# Side-chain changes in an antibody Fv against a Lactobacillus HAD hydrolase-like protein

The surface that this antibody Fv covers on its target, a HAD hydrolase-like protein from Lactobacillus, consists of several helical segments and a short connecting loop. It offers aromatic rings, charges of both signs and exposed backbone. All structures and outcomes described here are computed, and none has been checked by experiment.

Target sequence: MDGTLVDSERLYFQTRKEVLAKYGFDYQKSENNKLLATGFEPTLRYLQQKTGDKVLGQKIFDEALALFNEKRPKIPVF

Starting design: VH: QVQLVQSGAEVKKPGASVKVSCKAFGYTFPKSGIHWVRQAPGQGLEWVGWIIPNDGDTNYAQKFQGRVTMTRDTSISTAYMELSRLRSDDTAVYYCARFNYMLWAFDIWGQGTMVTVSS VL: DIQMTQSPSSVSASVGDRVTIACRASESIRFVLNWYQQRPGKAPQLLIYAASSLQSGVPSRFSGSGSGTDFTLTINSLQPEDFATYYCQQSFSMNATFGGGTKLEIK

Folding the sequences together gives this model.
Amino acid sequence: MDGTLVDSERLYFQTRKEVLAKYGFDYQKSENNKLLATGFEPTLRYLQQKTGDKVLGQKIFDEALALFNEKRPKIPVF
Amino acid sequence: QVQLVQSGAEVKKPGASVKVSCKAFGYTFPKSGIHWVRQAPGQGLEWVGWIIPNDGDTNYAQKFQGRVTMTRDTSISTAYMELSRLRSDDTAVYYCARFNYMLWAFDIWGQGTMVTVSS
Amino acid sequence: DIQMTQSPSSVSASVGDRVTIACRASESIRFVLNWYQQRPGKAPQLLIYAASSLQSGVPSRFSGSGSGTDFTLTINSLQPEDFATYYCQQSFSMNATFGGGTKLEIK
């Protein structure tokens, strides 16, 4: 049962960290922990503020999501 | 098995408080937000608020601000919702739900806790 | 808060029918719209997330579409277990909100 044994939160944190590093920004687990319940728009706004660039923040957000979707295992829920 | 298991039904008088528990199994409790949603008899779903179990940060719907307190005990993987100054229109089933921040959706729900407020 | 308006509030249909349920947001929520099924006496269950993505284990007769403010849930070839109440819900903003629900009843 692949995917049900993988911590999807760790993967998403790691992919967001990887993409931010590509553009020269650090991303800490403590930052990610603030976003675990907050929804789509607050997360996007955080990245826009962190980078100081609305366009770059959106780009990082989209790239991280795309990278996560590429790497994530398919998780059965029954 | 990933699941959320809630405490049993409660009957309260107006003016009292109720505290509902939500225990998580089968996943890393501090790594996902917990939302609370209620449903009055015969009515729709109403969002109450959320807690991030990792640090205890919370956000409440305006309607409940000042009357609801959400807490957690990470050592027993349990979230709590306390609603004070109860009135009859607080009668509802109260659900906890796991927020999957990769899906932006509530992918696991507790079974619900009936809270009845009557004189 | 973002208001979610569902229509119709109820619908009667037969096994084998196709049913369409609408959900409108008071402002753009892009694609961040979820659908839940609630059978009588049970907790809601996630059907569709991100407007059109089926949750694992959900039958392919369920589909979702839309973006921005207007969204649709479609159930093709209704089965007996599909008679339930359906809710849309947005996770775009910090405060989640639900539609009023659509009760699907057997005719």
């Amino acid at each position: 049962m692949d995917g049900t044994l993988v911590d999807s939160e760790r993967l998403y944190f790691q992919t967001r960290k990887e993409v931010l590093a590509k553009y020269g920004f650090d991303y800490q687990k403590s930052e990610n922990n603030k976003l675990l319940a907050t929804g789509f728009e607050p997360t996007l706004r955080y990245l826009q503020q962190k980078t100081g660039d609305k366009v770059l923040g959106q780009k990082i957000f989209d790239e991280a999501l795309a990278l996560f979707n590429e790497k994530r295992p398919k998780i059965p829920v029954f | 098995q990933v699941q959320l298991v809630q405490s049993g039904a409660e009957v309260k008088k107006p003016g009292a408080s109720v505290k509902v528990s939500c225990k998580a199994f089968g996943y890393t409790f501090p790594k996902s937000g917990i939302h609370w949603v209620r449903q009055a008899p015969g009515q729709g779903l109403e969002w109450v608020g959320w807690i991030i179990p990792n640090d205890g940060d919370t956000n409440y719907a305006q309607k409940f601000q000042g009357r609801v307190t959400m807490t957690r005990d990470t050592s027993i993987s349990t979230a709590y919702m306390e609603l004070s100054r109860l009135r009859s229109d607080d009668t509802a089933v109260y659900y906890c739900a796991r927020f999957n921040y990769m899906l932006w959706a509530f992918d696991i729900w507790g079974q619900g806790t009936m809270v009845t407020v009557s004189s | 808060d973002i208001q979610m308006t569902q229509s119709p509030s109820s619908v009667s249909a037969s096994v084998g029918d196709r049913v369409t349920i609408a959900c409108r947001a008071s402002e753009s929520i892009r694609f961040v719209l979820n659908w839940y099924q609630q059978r009588p006496g049970k907790a809601p269950q996630l059907l569709i997330y991100a407007a059109s993505s089926l949750q694992s284990g959900v039958p392919s007769r369920f589909s979702g579409s839309g973006s921005g403010t207007d969204f649709t849930l479609t159930i093709n070839s209704l089965q007996p277990e599909d008679f339930a109440t359906y809710y849309c819900q947005q996770s775009f903003s910090m405060n989640a909100t639900f539609g009023g629900g659509t009760k699907l009843e057997i005719k």

Binder residues carry the prefix H: or L: for the heavy or light chain, and target residues have none. Numbering runs sequentially along each chain rather than following an antibody scheme. Each trial modifies the working design, the best variant so far, and is compared with it.

## Trial 1: L:F92I

If L:F92I is introduced, binding is predicted to weaken. In CDR-L3, L:F92 rests against F40 and E41 and forms backbone hydrogen bonds with both. The variant cannot be placed reliably on the target, so it is only an inference that branched isoleucine substitutes poorly for the flat ring.

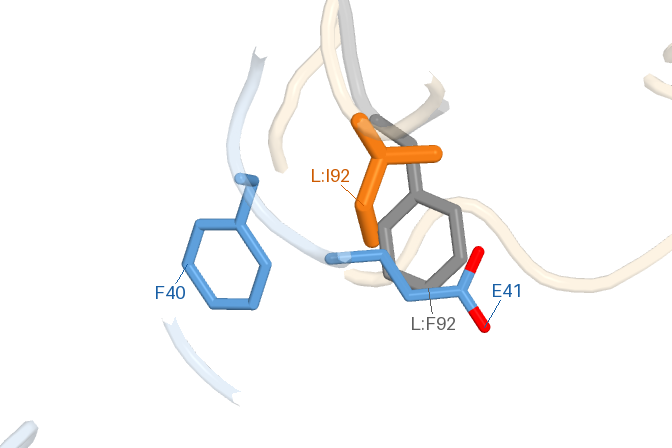
L:F92I beside F40 and E41, with the variant laid onto the earlier pose, the old side chain gray, the new one orange and target residues blue. Only one of the repeated predictions is pictured each time, with dashes for its possible hydrogen bonds; some don't hold up in repeat predictions, and the text doesn't count them.

## Trial 2: L:M94E

Swapped into the working design, L:M94E boosts predicted binding and is carried forward. Methionine and glutamate both lie against P42 from this CDR-L3 position, so the contacts do not explain the gain. A carboxylate may simply suit the surroundings better while the side chain's methylene groups preserve the packing.

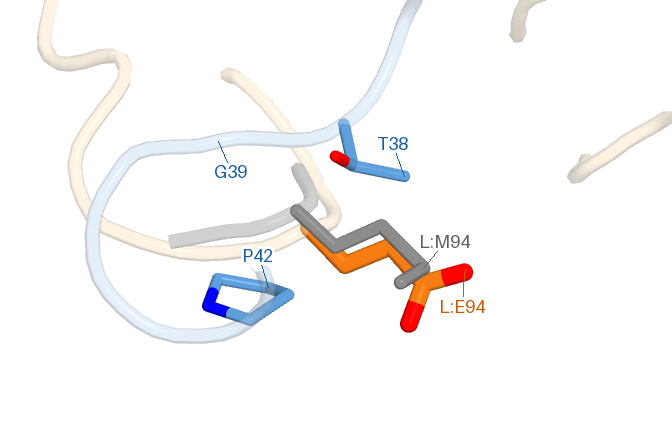
L:M94E with T38, G39 and P42.

## Trial 3: H:I51Y

For H:I51Y, the prediction is a large regression from the working design. H:I51 in CDR-H2 only grazes A37, and tyrosine makes no lasting target contact. The pose shifts: CDR-H3 gains hydrogen bonds to Y12 and R72, while H:W50, H:I52 and H:N54 lose contacts with T38, K34 and N33, respectively. The larger ring probably disturbs how CDR-H2 presents these neighbours.

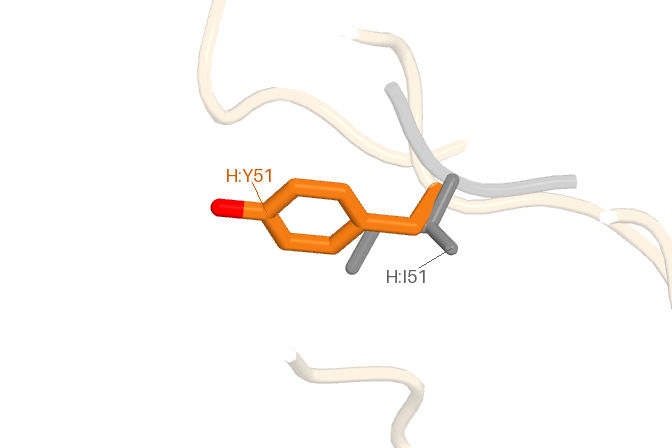
H:I51Y, with the old binder laid onto the new pose and no target residue near enough to draw.

## Trial 4: H:M102P

The binder bearing H:M102P is expected to hold the target about as well as the working design, which keeps its methionine. Proline at this CDR-H3 position touches the same S8, E9, Y12 and F68. Elsewhere, new contacts with L5 and R16 may offset others lost with E9 and L36.

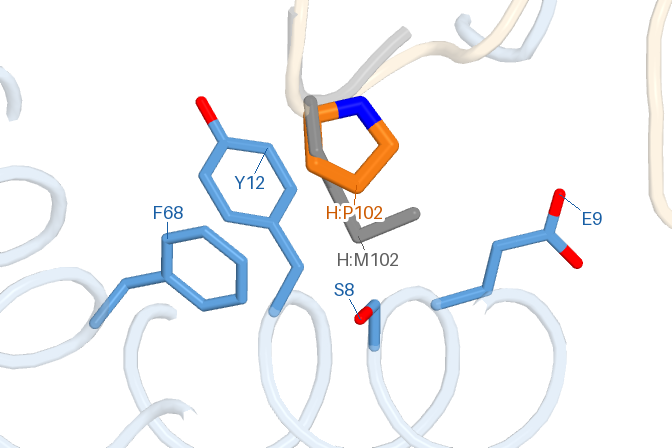
H:M102P among S8, E9, Y12 and F68.

## Trial 5: H:H35N

If H:H35N is introduced, modelled binding weakens. The CDR-H1 histidine hydrogen-bonds to the backbone of A37, whereas asparagine, perhaps too short, finds no stable partner. In the shifted pose, H:W50 leaves A37 and T38, and H:K31 loses a salt bridge with E9. New CDR-H3 contacts with Y12 and R72 apparently do not compensate.

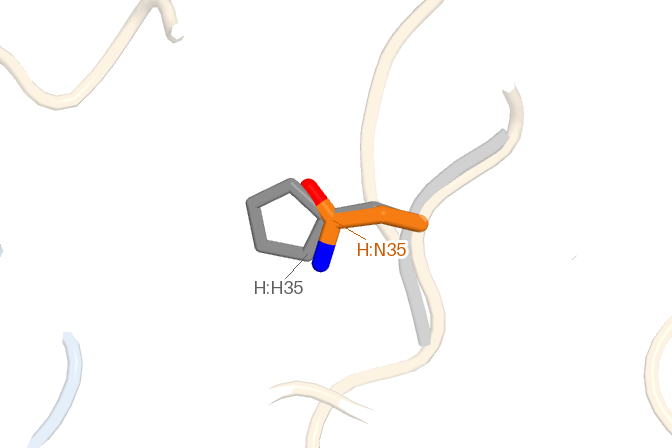
H:H35N, with the old binder laid onto the new pose and no target residue within drawing range.

## Trial 6: H:K31D

Placed in the working design, H:K31D strengthens predicted binding and is retained alongside L:M94E. The CDR-H1 lysine forms salt bridges with D7 and E9, while aspartate pairs with K29 instead. In the starting model the lysine lies close to K29, so reversing the charge plausibly turns a repulsion into an attraction worth more than the bridges surrendered.

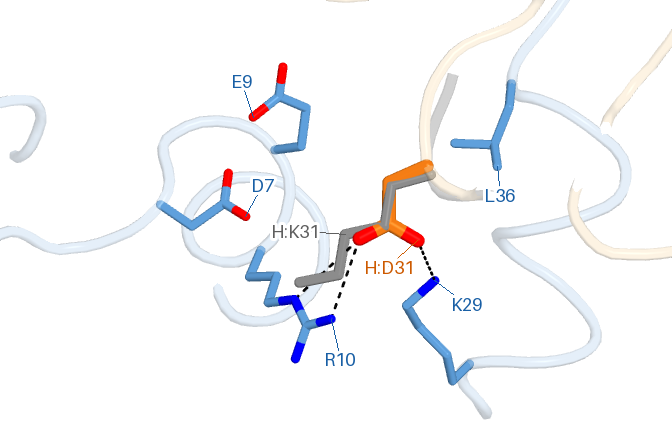
H:K31D with D7, E9, R10, K29 and L36.

## Trial 7: H:G33L

The computed result for H:G33L is a severe regression. This CDR-H1 glycine makes a backbone-to-backbone hydrogen bond with L36. Leucine merely brushes A37, and the binder adopts a different pose. Such a close approach of main chains probably leaves no room for a bulky side chain.

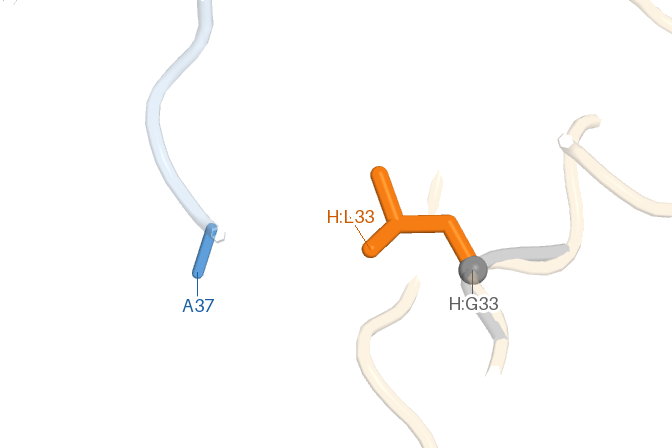
H:G33L near A37, with the old binder laid onto the new pose.

## Trial 8: L:S91I

The binder bearing L:S91I is predicted to bind less well than the working design. The backbone hydrogen bond from this CDR-L3 position to F40 survives. Elsewhere, H:D31 comes near the like charge of E9, and L:E94 gains a salt bridge with R45. These opposing effects leave the cause unclear, although crowding by isoleucine is possible.

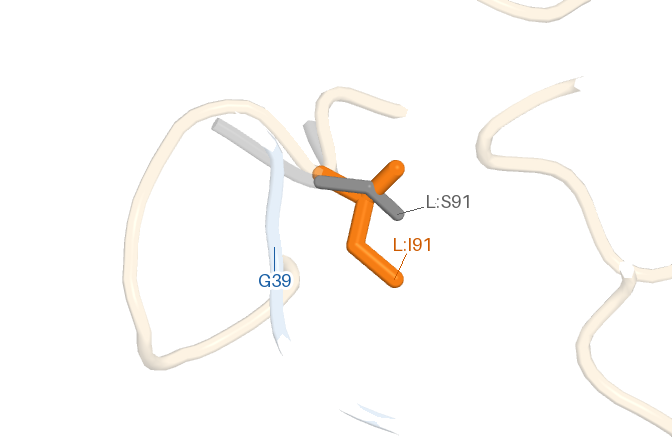
L:S91I beside G39.

## Trial 9: H:W50V

If H:W50V is introduced, predicted binding falls sharply. The CDR-H2 tryptophan covers A37 and T38, but valine scarcely reaches A37. The hydrogen bonds from H:G33 to L36 and from H:H35 to A37 also disappear, suggesting that the indole holds the target loop against its polar partners.

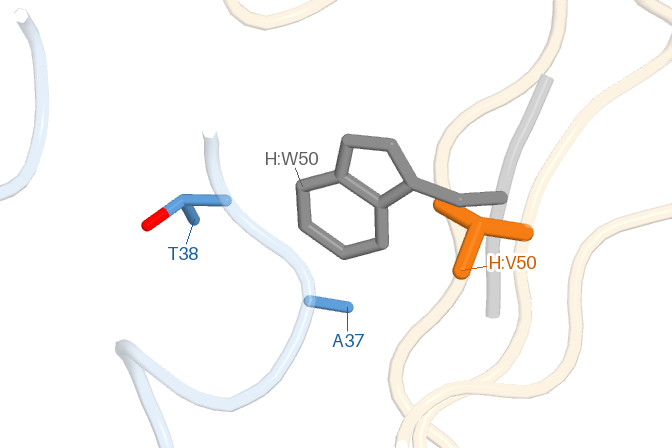
H:W50V with A37 and T38.

## Trial 10: H:W50M

Swapped into the working design, H:W50M greatly impairs modelled binding. Methionine keeps the packing against A37 but not T38, and the bond between H:G33 and L36 is again lost. Taken with valine, this implies that the position needs a broad, rigid surface as well as hydrophobicity.

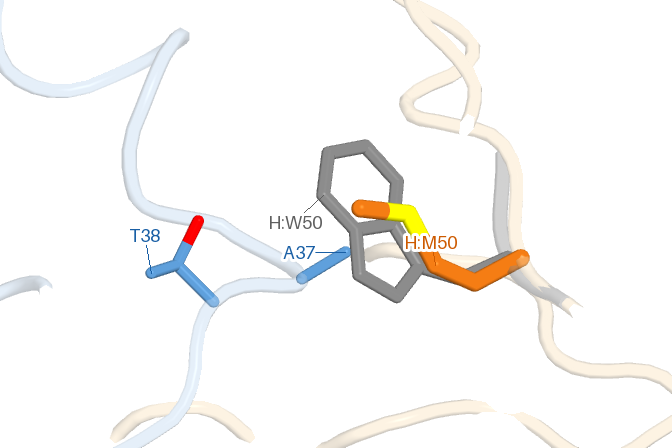
H:W50M with A37 and T38.

## Trial 11: L:F92Y

For L:F92Y, the prediction is essentially no change, and phenylalanine stays. Tyrosine reproduces both the packing and the backbone hydrogen bonds with F40 and E41. Set against the isoleucine result, this suggests that the aromatic ring matters and the hydroxyl adds little.

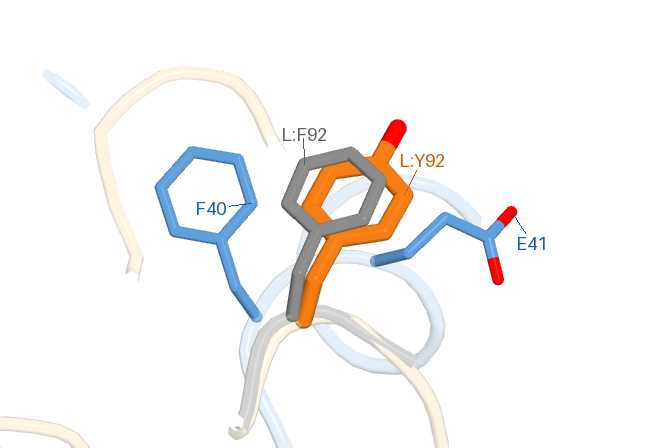
L:F92Y beside F40 and E41.

## Trial 12: H:M102A

The binder bearing H:M102A is expected to bind better and becomes the working design. Alanine still touches S8, E9, Y12 and F68. H:N100 now rests against E9, while H:Y101 gains a backbone hydrogen bond to E9 and contact with R16, although H:N54 loses its hydrogen bond to N33. A smaller side chain may let CDR-H3 settle against the helix. Proline is also compact, but its constrained backbone may cancel that benefit.

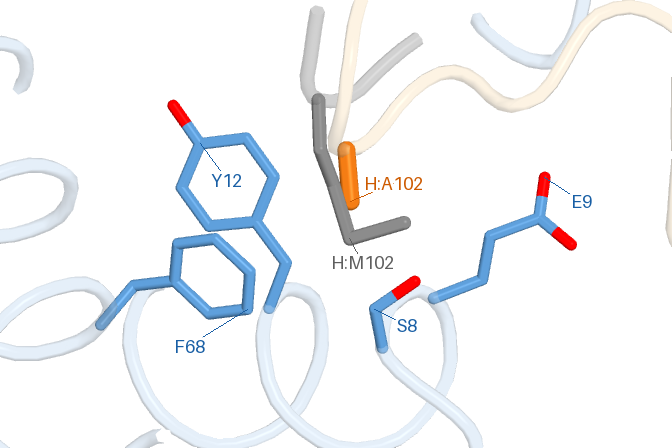
H:M102A among S8, E9, Y12 and F68.

## Trial 13: L:R30Y

If L:R30Y is introduced, binding is predicted to weaken greatly. The CDR-L1 arginine lies against F40, and the tyrosine variant yields no dependable pose. Arginine's flexibility or its charge may be needed, but the contacts cannot distinguish these explanations.

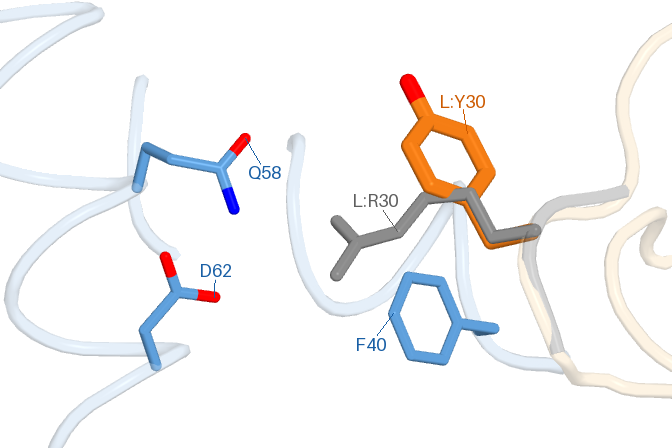
L:R30Y with F40, Q58 and D62, the variant laid onto the earlier pose.

## Trial 14: H:I52E

Placed in the working design, H:I52E severely impairs computed binding. The CDR-H2 isoleucine nestles against K34, L36 and A37, whereas with glutamate the binder's placement becomes uncertain. Burying a carboxylate against L36 and A37 probably costs more than any attraction to K34 could repay.

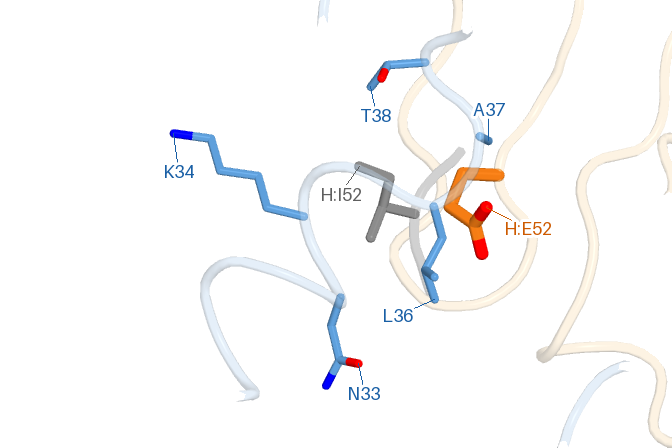
H:I52E with N33, K34, L36, A37 and T38.

## Trial 15: L:F92Y

The prediction for L:F92Y, now in the presence of H:M102A, is again about level with the working design, and the change is not adopted. Either ring keeps the same packing and backbone bonds with F40 and E41, so the two appear interchangeable in both backgrounds.

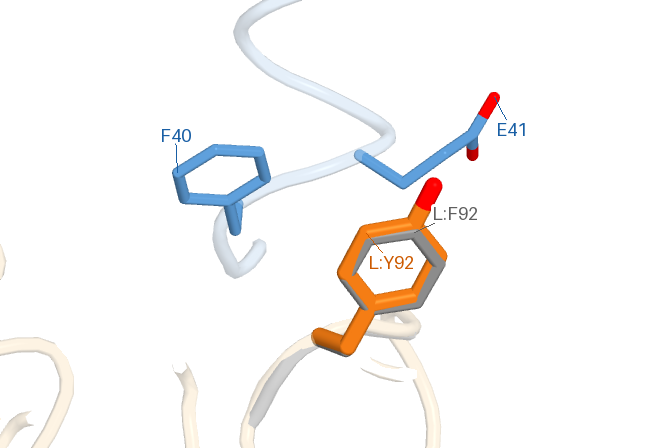
L:F92Y with F40 and E41.

## The resulting design

The best design in the series carries L:M94E + H:K31D + H:M102A. Its interface is modelled with confidence, and its predicted binding is far better than that of the starting design.

Final sequence: VH: QVQLVQSGAEVKKPGASVKVSCKAFGYTFPDSGIHWVRQAPGQGLEWVGWIIPNDGDTNYAQKFQGRVTMTRDTSISTAYMELSRLRSDDTAVYYCARFNYALWAFDIWGQGTMVTVSS VL: DIQMTQSPSSVSASVGDRVTIACRASESIRFVLNWYQQRPGKAPQLLIYAASSLQSGVPSRFSGSGSGTDFTLTINSLQPEDFATYYCQQSFSENATFGGGTKLEIK

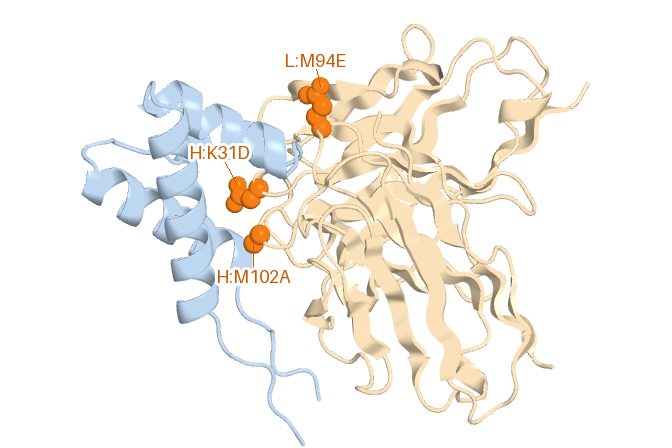
The whole final complex, with the target pale blue, the binder pale orange and the side chains of L:M94E + H:K31D + H:M102A as orange spheres.

## What the predictions favor

The predictions favor a binder that grips the target backbone from L36 to E41. H:G33 and H:H35 supply hydrogen bonds to L36 and A37, supported by a broad aromatic at H:50 and a nonpolar side chain at H:52. Around F40, the preferences are arginine at L:30, serine over isoleucine at L:91, and phenylalanine or tyrosine at L:92. H:F99, H:Y101 and H:W104 also line the modelled interface, although no trial tests them.

Around this core, the models prefer acidic residues at H:31, facing K29, and at L:94, beside P42, together with a small alanine at H:102. They disfavor added bulk at H:33, H:51 or L:91, smaller replacements at H:35 or H:50, a negative charge at H:52, tyrosine at L:30 and loss of the ring at L:92.